Engineer: The target is an oligoketide cyclase/lipid transport protein from Oceanospirillales: MAVVIDRSALVRYSPLQMYALVNDVTRYSEFLDGVASTRVFEQSESHMLAELVLSKLGVRVILVTRNTLVTGEVIKLQLEKGPFKNLIGEWHFRPLGDSGCKVSLHLVFEPENKLLGKAVGTVMSQVGGQLVSSFCQRADQIYG

The starting design is an 87-residue minibinder: NKEEIKKKKKELEKMLPSIRDALLNNSESKEEIEKRLREFRKKLKEVSKEVEKSSGLTEEEREEREFIEEAKRMFLILLIFFLIFFQ

Co-folded model of the target and the binder:
């Protein structure tokens, strides 16, 4: 079974600005509901290993991602720890004119068990809308 | 008892896909889905307590424990979906 989250938005900030915002996981708890804490274990220009602790409904979830980075262009993430058996994703930051950016997120994950049922081979292009919108709203706060 | 565990297991099995479909189809409000998640969590805790009373040594008892672990995993997945969809 595969679930696809695919969402984009157009913003008036540069690709580098939006990349920097999304890559700054240490600030996630300031504006993303449910992020209780974050921790960066490894970081370079091309790599990041980070932990997110989510907390909602009295429940905590630990996610660890290993990210491959292309500054101002791409953040590829792969889940190393969490409830998904595999989760991969990509953020893309594409120039739009002289001063804008198209921000997109594509997530794929396959929960392997009978409890969620079998995969339907349908790709949903509008899933994940509020997450991308939250980063756009944060960009307005930080850059606007 | 075992019949009560079986009944509650079937209820949990029906609840997960229902919550998943509500999230993916955007067919219910944030508050309605949150309520379903709370109800699922409560029932899962009840069943987990009953399953933990066994030794876990028979095949059926191992399957019950495996079910509980997978149901917990699926609940966490749905919780993450909820956070993604309702920022």

Where do they meet?

Analyst: Binder helix 3 lies across a largely hydrophobic target surface that includes Leu54, Val59, Val61, Pro83, Phe84 and Leu131. Helix 2 meets the target loop around Leu57, and helix 1 reaches target Leu115 and Leu116. Every structure, gain, loss and neutral effect here is a computed estimate rather than a measurement.

Engineer: With the starting design as the current lead, what does Glu13Met/Arg38Trp do in helices 1 and 2?

Analyst: It ranks far worse. Met13 keeps the glutamate's contact with target Leu115, but Trp38 only grazes target Leu57, where arginine lay against it. Binder Phe81 also loses target Phe84. New salt bridges to target Asp33 and Lys56 apparently cannot compensate, though neither change can be blamed alone.

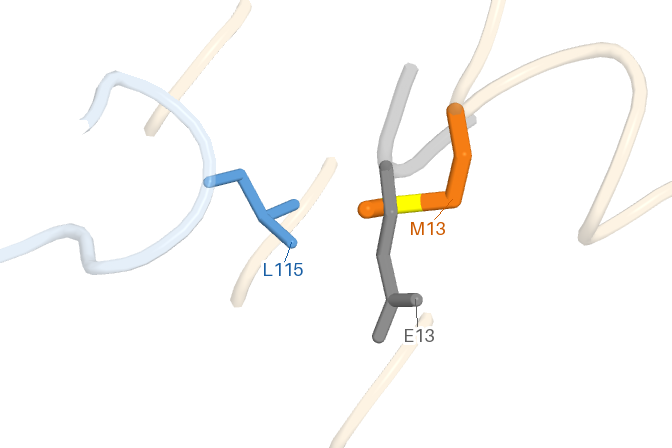
Glu13Met beside target Leu115, with the old side chain gray, the new one orange and the target blue. Throughout, dashed lines are the polar contacts of just the one model drawn; the description keeps to bonds found in a majority of the models.

Engineer: What about Glu70Arg/Ile77Phe in helix 3?

Analyst: That pair is predicted to be severely damaging. In the current lead, Glu70 hydrogen-bonds to target Asn113, and Ile77 fits against target Pro83 and Phe84. The variant has no reliable placement, so charge reversal and aromatic bulk are only possible causes.

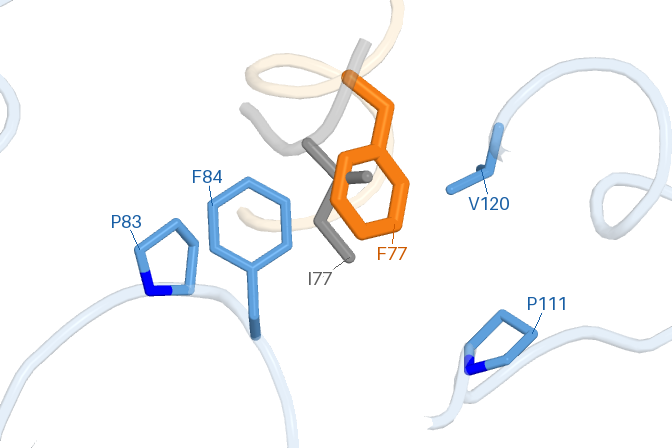
Ile77Phe with target Pro83, Phe84, Pro111 and Val120.

Engineer: How does Arg38Met/Arg41Thr fare in helix 2?

Analyst: It ranks far worse, and its position on the target becomes uncertain. Originally Arg38 rests on target Leu57, while Arg41 touches target Val59 and hydrogen-bonds to the backbone of Leu57 and Gly58. Arginine's reach and hydrogen-bond donors probably suit this loop, and neither replacement offers both.

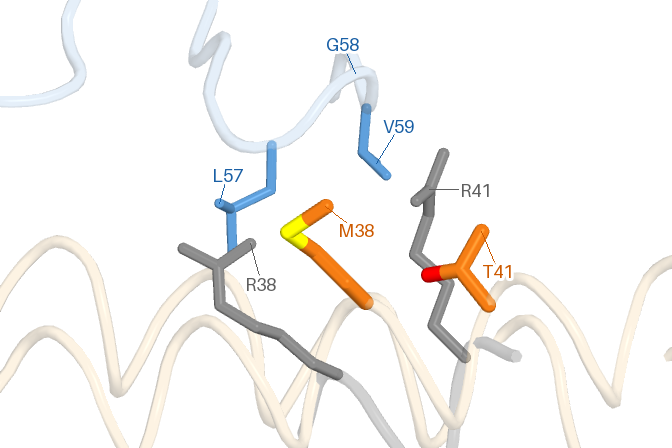
Arg38Met/Arg41Thr beside target Leu57, Gly58 and Val59.

Engineer: And Leu79Ser alone, in helix 3?

Analyst: This change is predicted to be highly damaging. Leucine nestles among target Lys56, Leu57 and Val59, whereas serine yields no dependable complex. A small polar side chain presumably leaves that nonpolar patch uncovered.

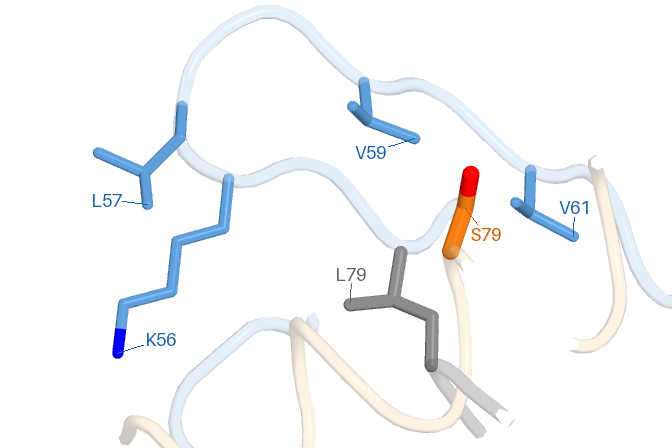
Leu79Ser with target Lys56, Leu57, Val59 and Val61.

Engineer: What happens with Phe75Ala, one turn away?

Analyst: The variant ranks far worse and cannot be placed with confidence. Phe75 leans on target Val59, and alanine removes the whole ring. That suggests its bulk matters, either for covering the target or for supporting the binder's fold.

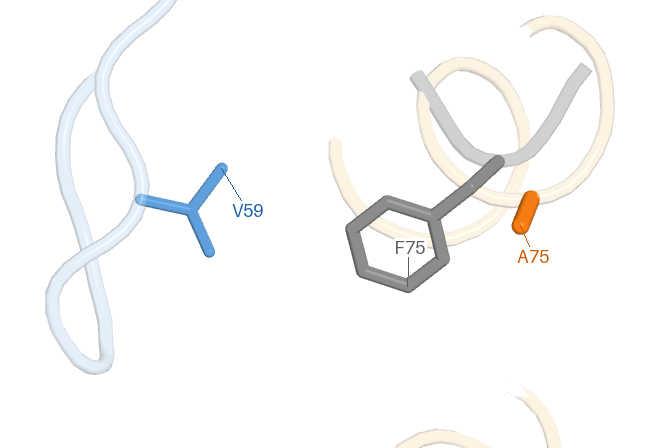
Phe75Ala beside target Val59.

Engineer: What about Glu70Leu/Ile77Leu?

Analyst: It is predicted to be strongly damaging, with no trustworthy arrangement of the chains. Leu70 cannot make glutamate's hydrogen bond to target Asn113. Leu77 stays hydrophobic but branches differently, which might spoil the fit at target Pro83 and Phe84. Either change could be responsible.

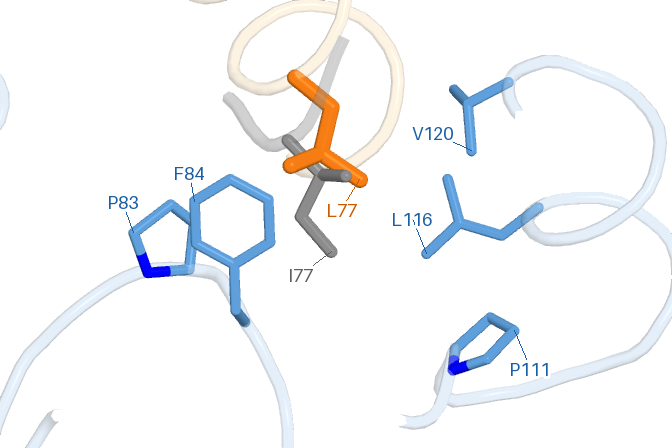
Ile77Leu with target Pro83, Phe84, Pro111, Leu116 and Val120.

Engineer: How does Pro17Val/Ala71Gly do, in helices 1 and 3?

Analyst: It ranks worse. Both original residues brush target Leu115, and neither replacement keeps a consistent contact, although binder Leu16 gains target Leu116. These small shifts explain little, but glycine may loosen helix 3.

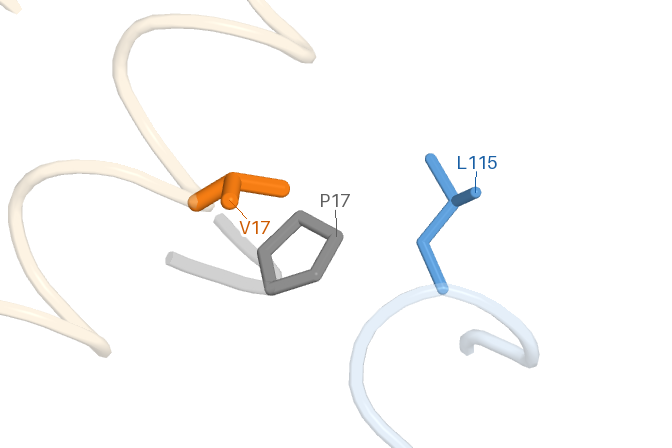
Pro17Val beside target Leu115.

Engineer: And Ile84Met/Gln87Lys, at the binder's C-terminal end?

Analyst: That variant ranks far worse. Ile84 normally sits against target Leu131, while Gln87 touches target Leu32, Gln130 and Leu131 and hydrogen-bonds to the Asp33 backbone. The new contacts are too uncertain to read. Flexible methionine, charged lysine or both may unsettle this end.

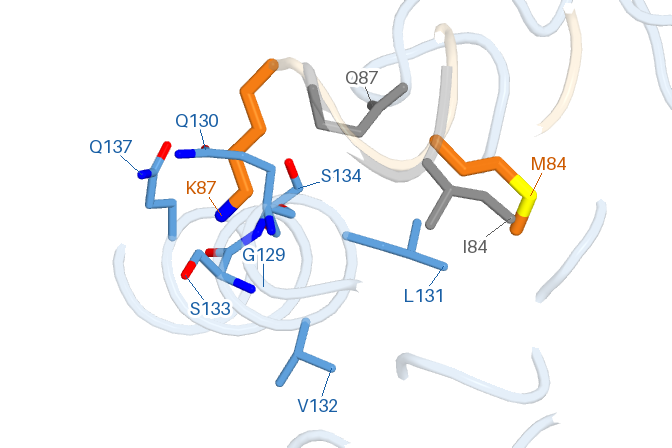
Ile84Met/Gln87Lys laid onto the current lead's pose, near target Gln130, Leu131 and Ser134.

Engineer: What does Pro17Ser/Glu70Asp do?

Analyst: The pair is predicted to be very damaging, leaving the binding mode unresolved. Aspartate keeps the charge but may be too short to reach target Asn113. Serine also replaces a proline that lightly touches target Leu115, so the cause is not isolated.

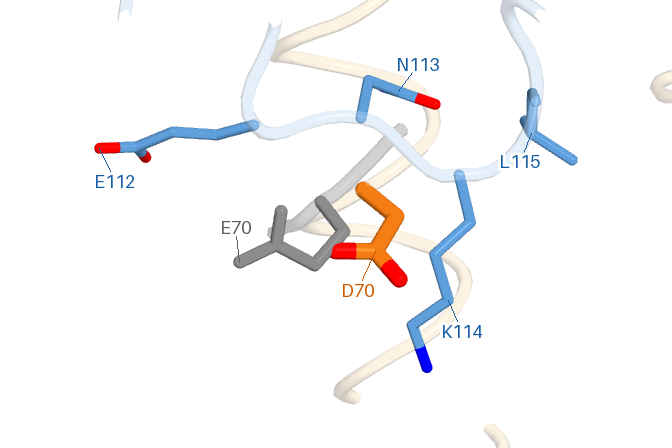
Glu70Asp with target Glu112, Asn113, Lys114 and Leu115.

Engineer: What about Leu24Ala/Leu83Ile, in helices 1 and 3?

Analyst: It is predicted to be tolerated, ranking about level, so the current lead stays. Leu24 only skims target Val3, whereas Ala24 meets target Val123, and binder Arg20 gains target Val120, Val123 and Met124. Ile83 keeps target Gly34 and Lys56 but loses Leu54, and binder Glu70 loses its bond to target Asn113. The gains and losses may cancel.

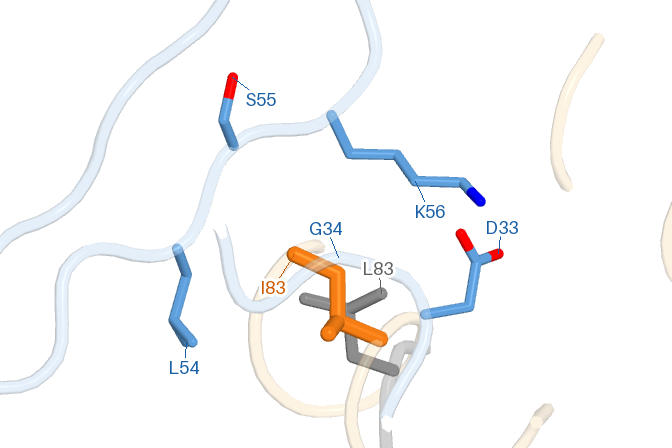
Leu83Ile with target Asp33, Gly34, Leu54, Ser55 and Lys56.

Engineer: And Ile84Asp alone, in helix 3?

Analyst: It ranks far worse, and no convincing complex emerges. Isoleucine offers target Leu131 a hydrophobic partner, while aspartate brings a charge that is probably costly to bury there.

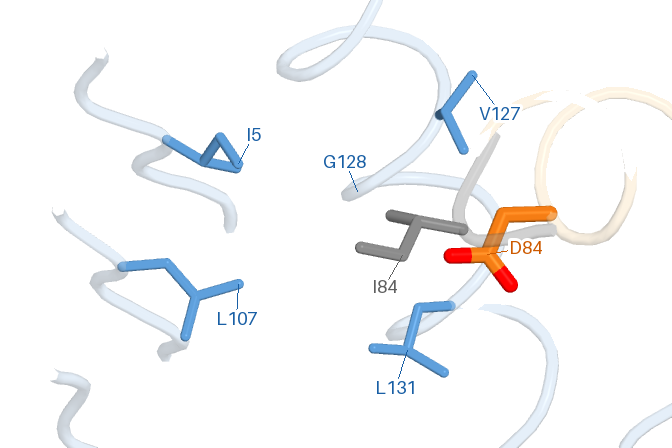
Ile84Asp with target Ile5, Leu107, Val127, Gly128 and Leu131.

Engineer: How does Arg20Ile/Leu24Ala fare in helix 1?

Analyst: It is predicted to be advantageous and becomes the current lead. Ile20 gives up arginine's hydrogen bond to the target Leu116 backbone, but still touches that residue and adds target Ala119. Ala24 meets target Thr122 and makes a backbone hydrogen bond with target Gln126, while binder Leu23 gains target Val123. Some contacts go, including binder Arg41's bond to target Gly58.

Smaller nonpolar side chains plausibly let helix 1 settle against the target helix. Leu24Ala appears in the earlier neutral pair with a different partner, so neither change earns sole credit.

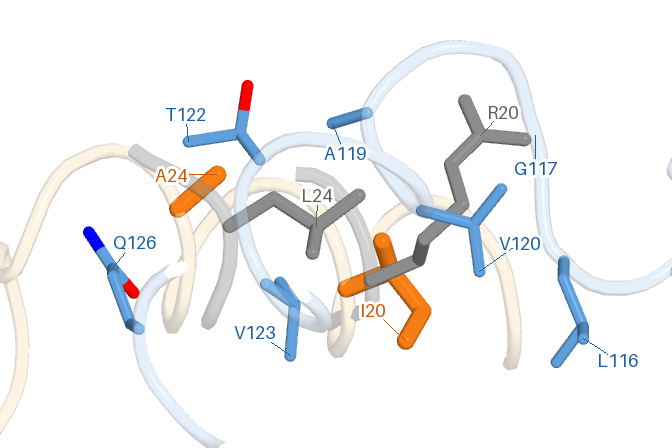
Arg20Ile/Leu24Ala with target Leu116, Ala119, Thr122, Val123 and Gln126.

Engineer: On that background, what does Asn26Gln do in the loop after helix 1?

Analyst: It ranks better and is carried into the current lead. Asn26 has no persistent target contact, and the longer glutamine just reaches target Gln126. Binder Ile20 gains target Val120 and Val123, and binder Leu16 gains target Leu116, while binder Pro17 loses target Leu115 and Gly117. The benefit may come from helix 1 shifting more than from the glutamine's own contact.

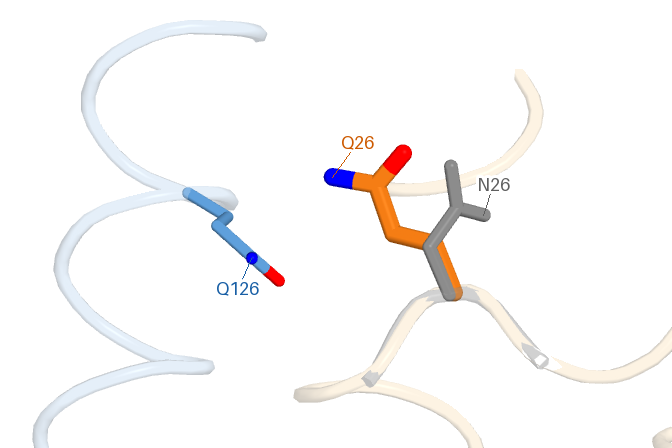
Asn26Gln beside target Gln126.

Engineer: What about Leu79Ala/Gln87Met?

Analyst: That combination is predicted to be severely damaging, with no reliable docking. Alanine probably cannot fill leucine's place against target Leu57 and Val59, echoing the serine result. Methionine lacks glutamine's amide, the likely source of the bond to the target Asp33 backbone. Both could contribute.

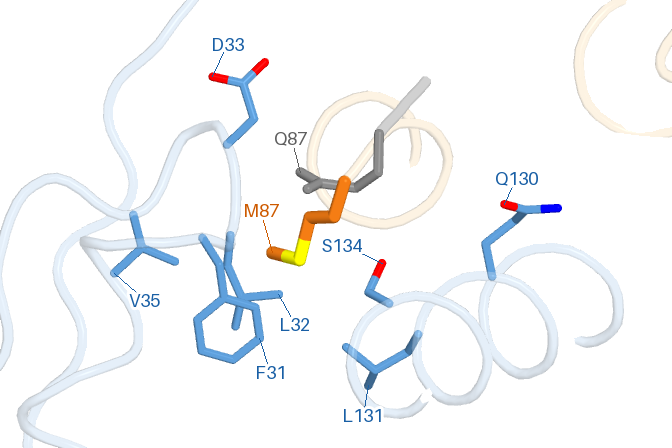
Gln87Met with target Leu32, Asp33, Gln130 and Leu131.

Engineer: And Leu76Glu, in helix 3?

Analyst: It ranks about the same and is not kept. Glutamate touches target Val61 and Pro83 just as leucine does, perhaps using its methylene groups while its charge stays in water. Elsewhere, binder Ile77 gains target Leu116, and binder Ile20 loses target Val123.

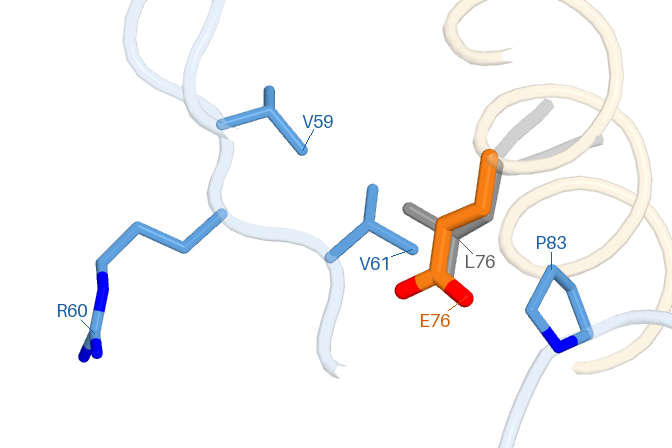
Leu76Glu with target Val59, Arg60, Val61 and Pro83.

Engineer: How does Glu70Asp/Phe82Leu do in the same helix?

Analyst: This variant ranks far worse. Asp70 rests against target Lys114 instead of bonding to Asn113, and Leu82 loses the ring's contact with target Lys56. Helix 1 also loses contacts with target Ala119, Thr122 and Val123. Salt bridges form from binder Lys30 and Glu34 to target Asp33 and Lys56, but again seem unable to offset lost packing.

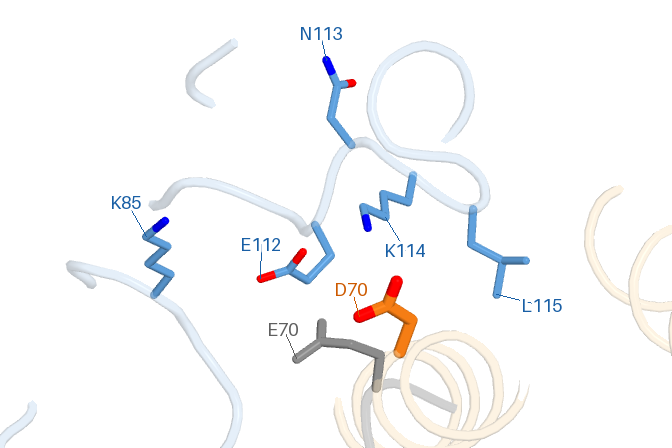
Glu70Asp with target Lys85, Glu112, Asn113, Lys114 and Leu115.

Engineer: What happens with Leu16Val in helix 1?

Analyst: It is predicted to be tolerated, with no clear gain, so the current lead stands. Valine seems large enough to keep leucine's contacts with target Leu115 and Leu116. Nearby packing reshuffles, with binder Glu13 gaining target Leu115 while binder Ile20, Met74 and Leu78 lose some contact.

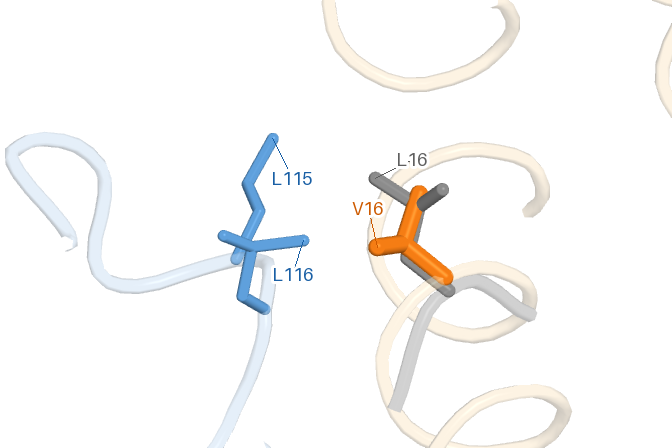
Leu16Val beside target Leu115 and Leu116.

Engineer: Which design is best overall?

Analyst: The one carrying Arg20Ile/Leu24Ala/Asn26Gln, which ranks far better than the start and has a confidently predicted interface: NKEEIKKKKKELEKMLPSIIDALANQSESKEEIEKRLREFRKKLKEVSKEVEKSSGLTEEEREEREFIEEAKRMFLILLIFFLIFFQ

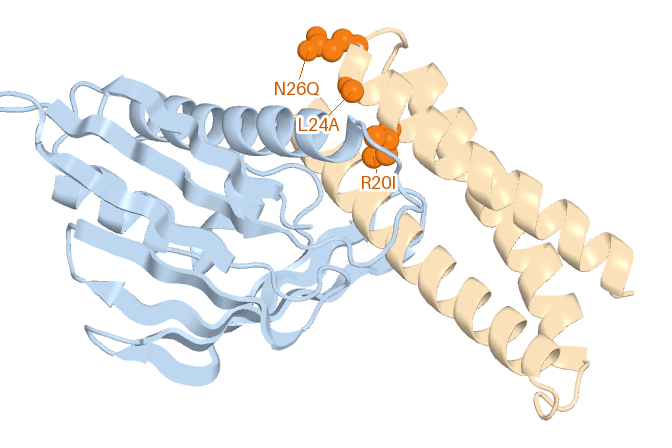
The final complex, with the target pale blue, the binder pale orange and the side chains changed by Arg20Ile/Leu24Ala/Asn26Gln as orange spheres.

Engineer: What does this target want from a binder?

Analyst: The predictions favor a hydrophobic face on helix 3. Single changes make the clearest case for large nonpolar residues at binder positions 75 and 79, against the target's Leu57 to Val59 stretch, and for a nonpolar residue at 84, against target Leu131. Binder Ile80 and Phe81 also make broad contacts, though no variant probes them. On helix 1, Ile20 with Ala24 is favored along the target helix from Ala119 to Gln126, with binder Gln26 in the following loop.

Paired changes suggest, less firmly, keeping binder Ile77 and Phe82 for shape, Arg38 and Arg41 for reach, and Glu70 and Gln87 for hydrogen bonds, although one neutral variant does without the Glu70 bond. There is latitude for valine at 16 and glutamate at 76. The predictions argue against shrinking 75 or 79, putting aspartate at 84, or counting on new salt bridges to replace close hydrophobic packing.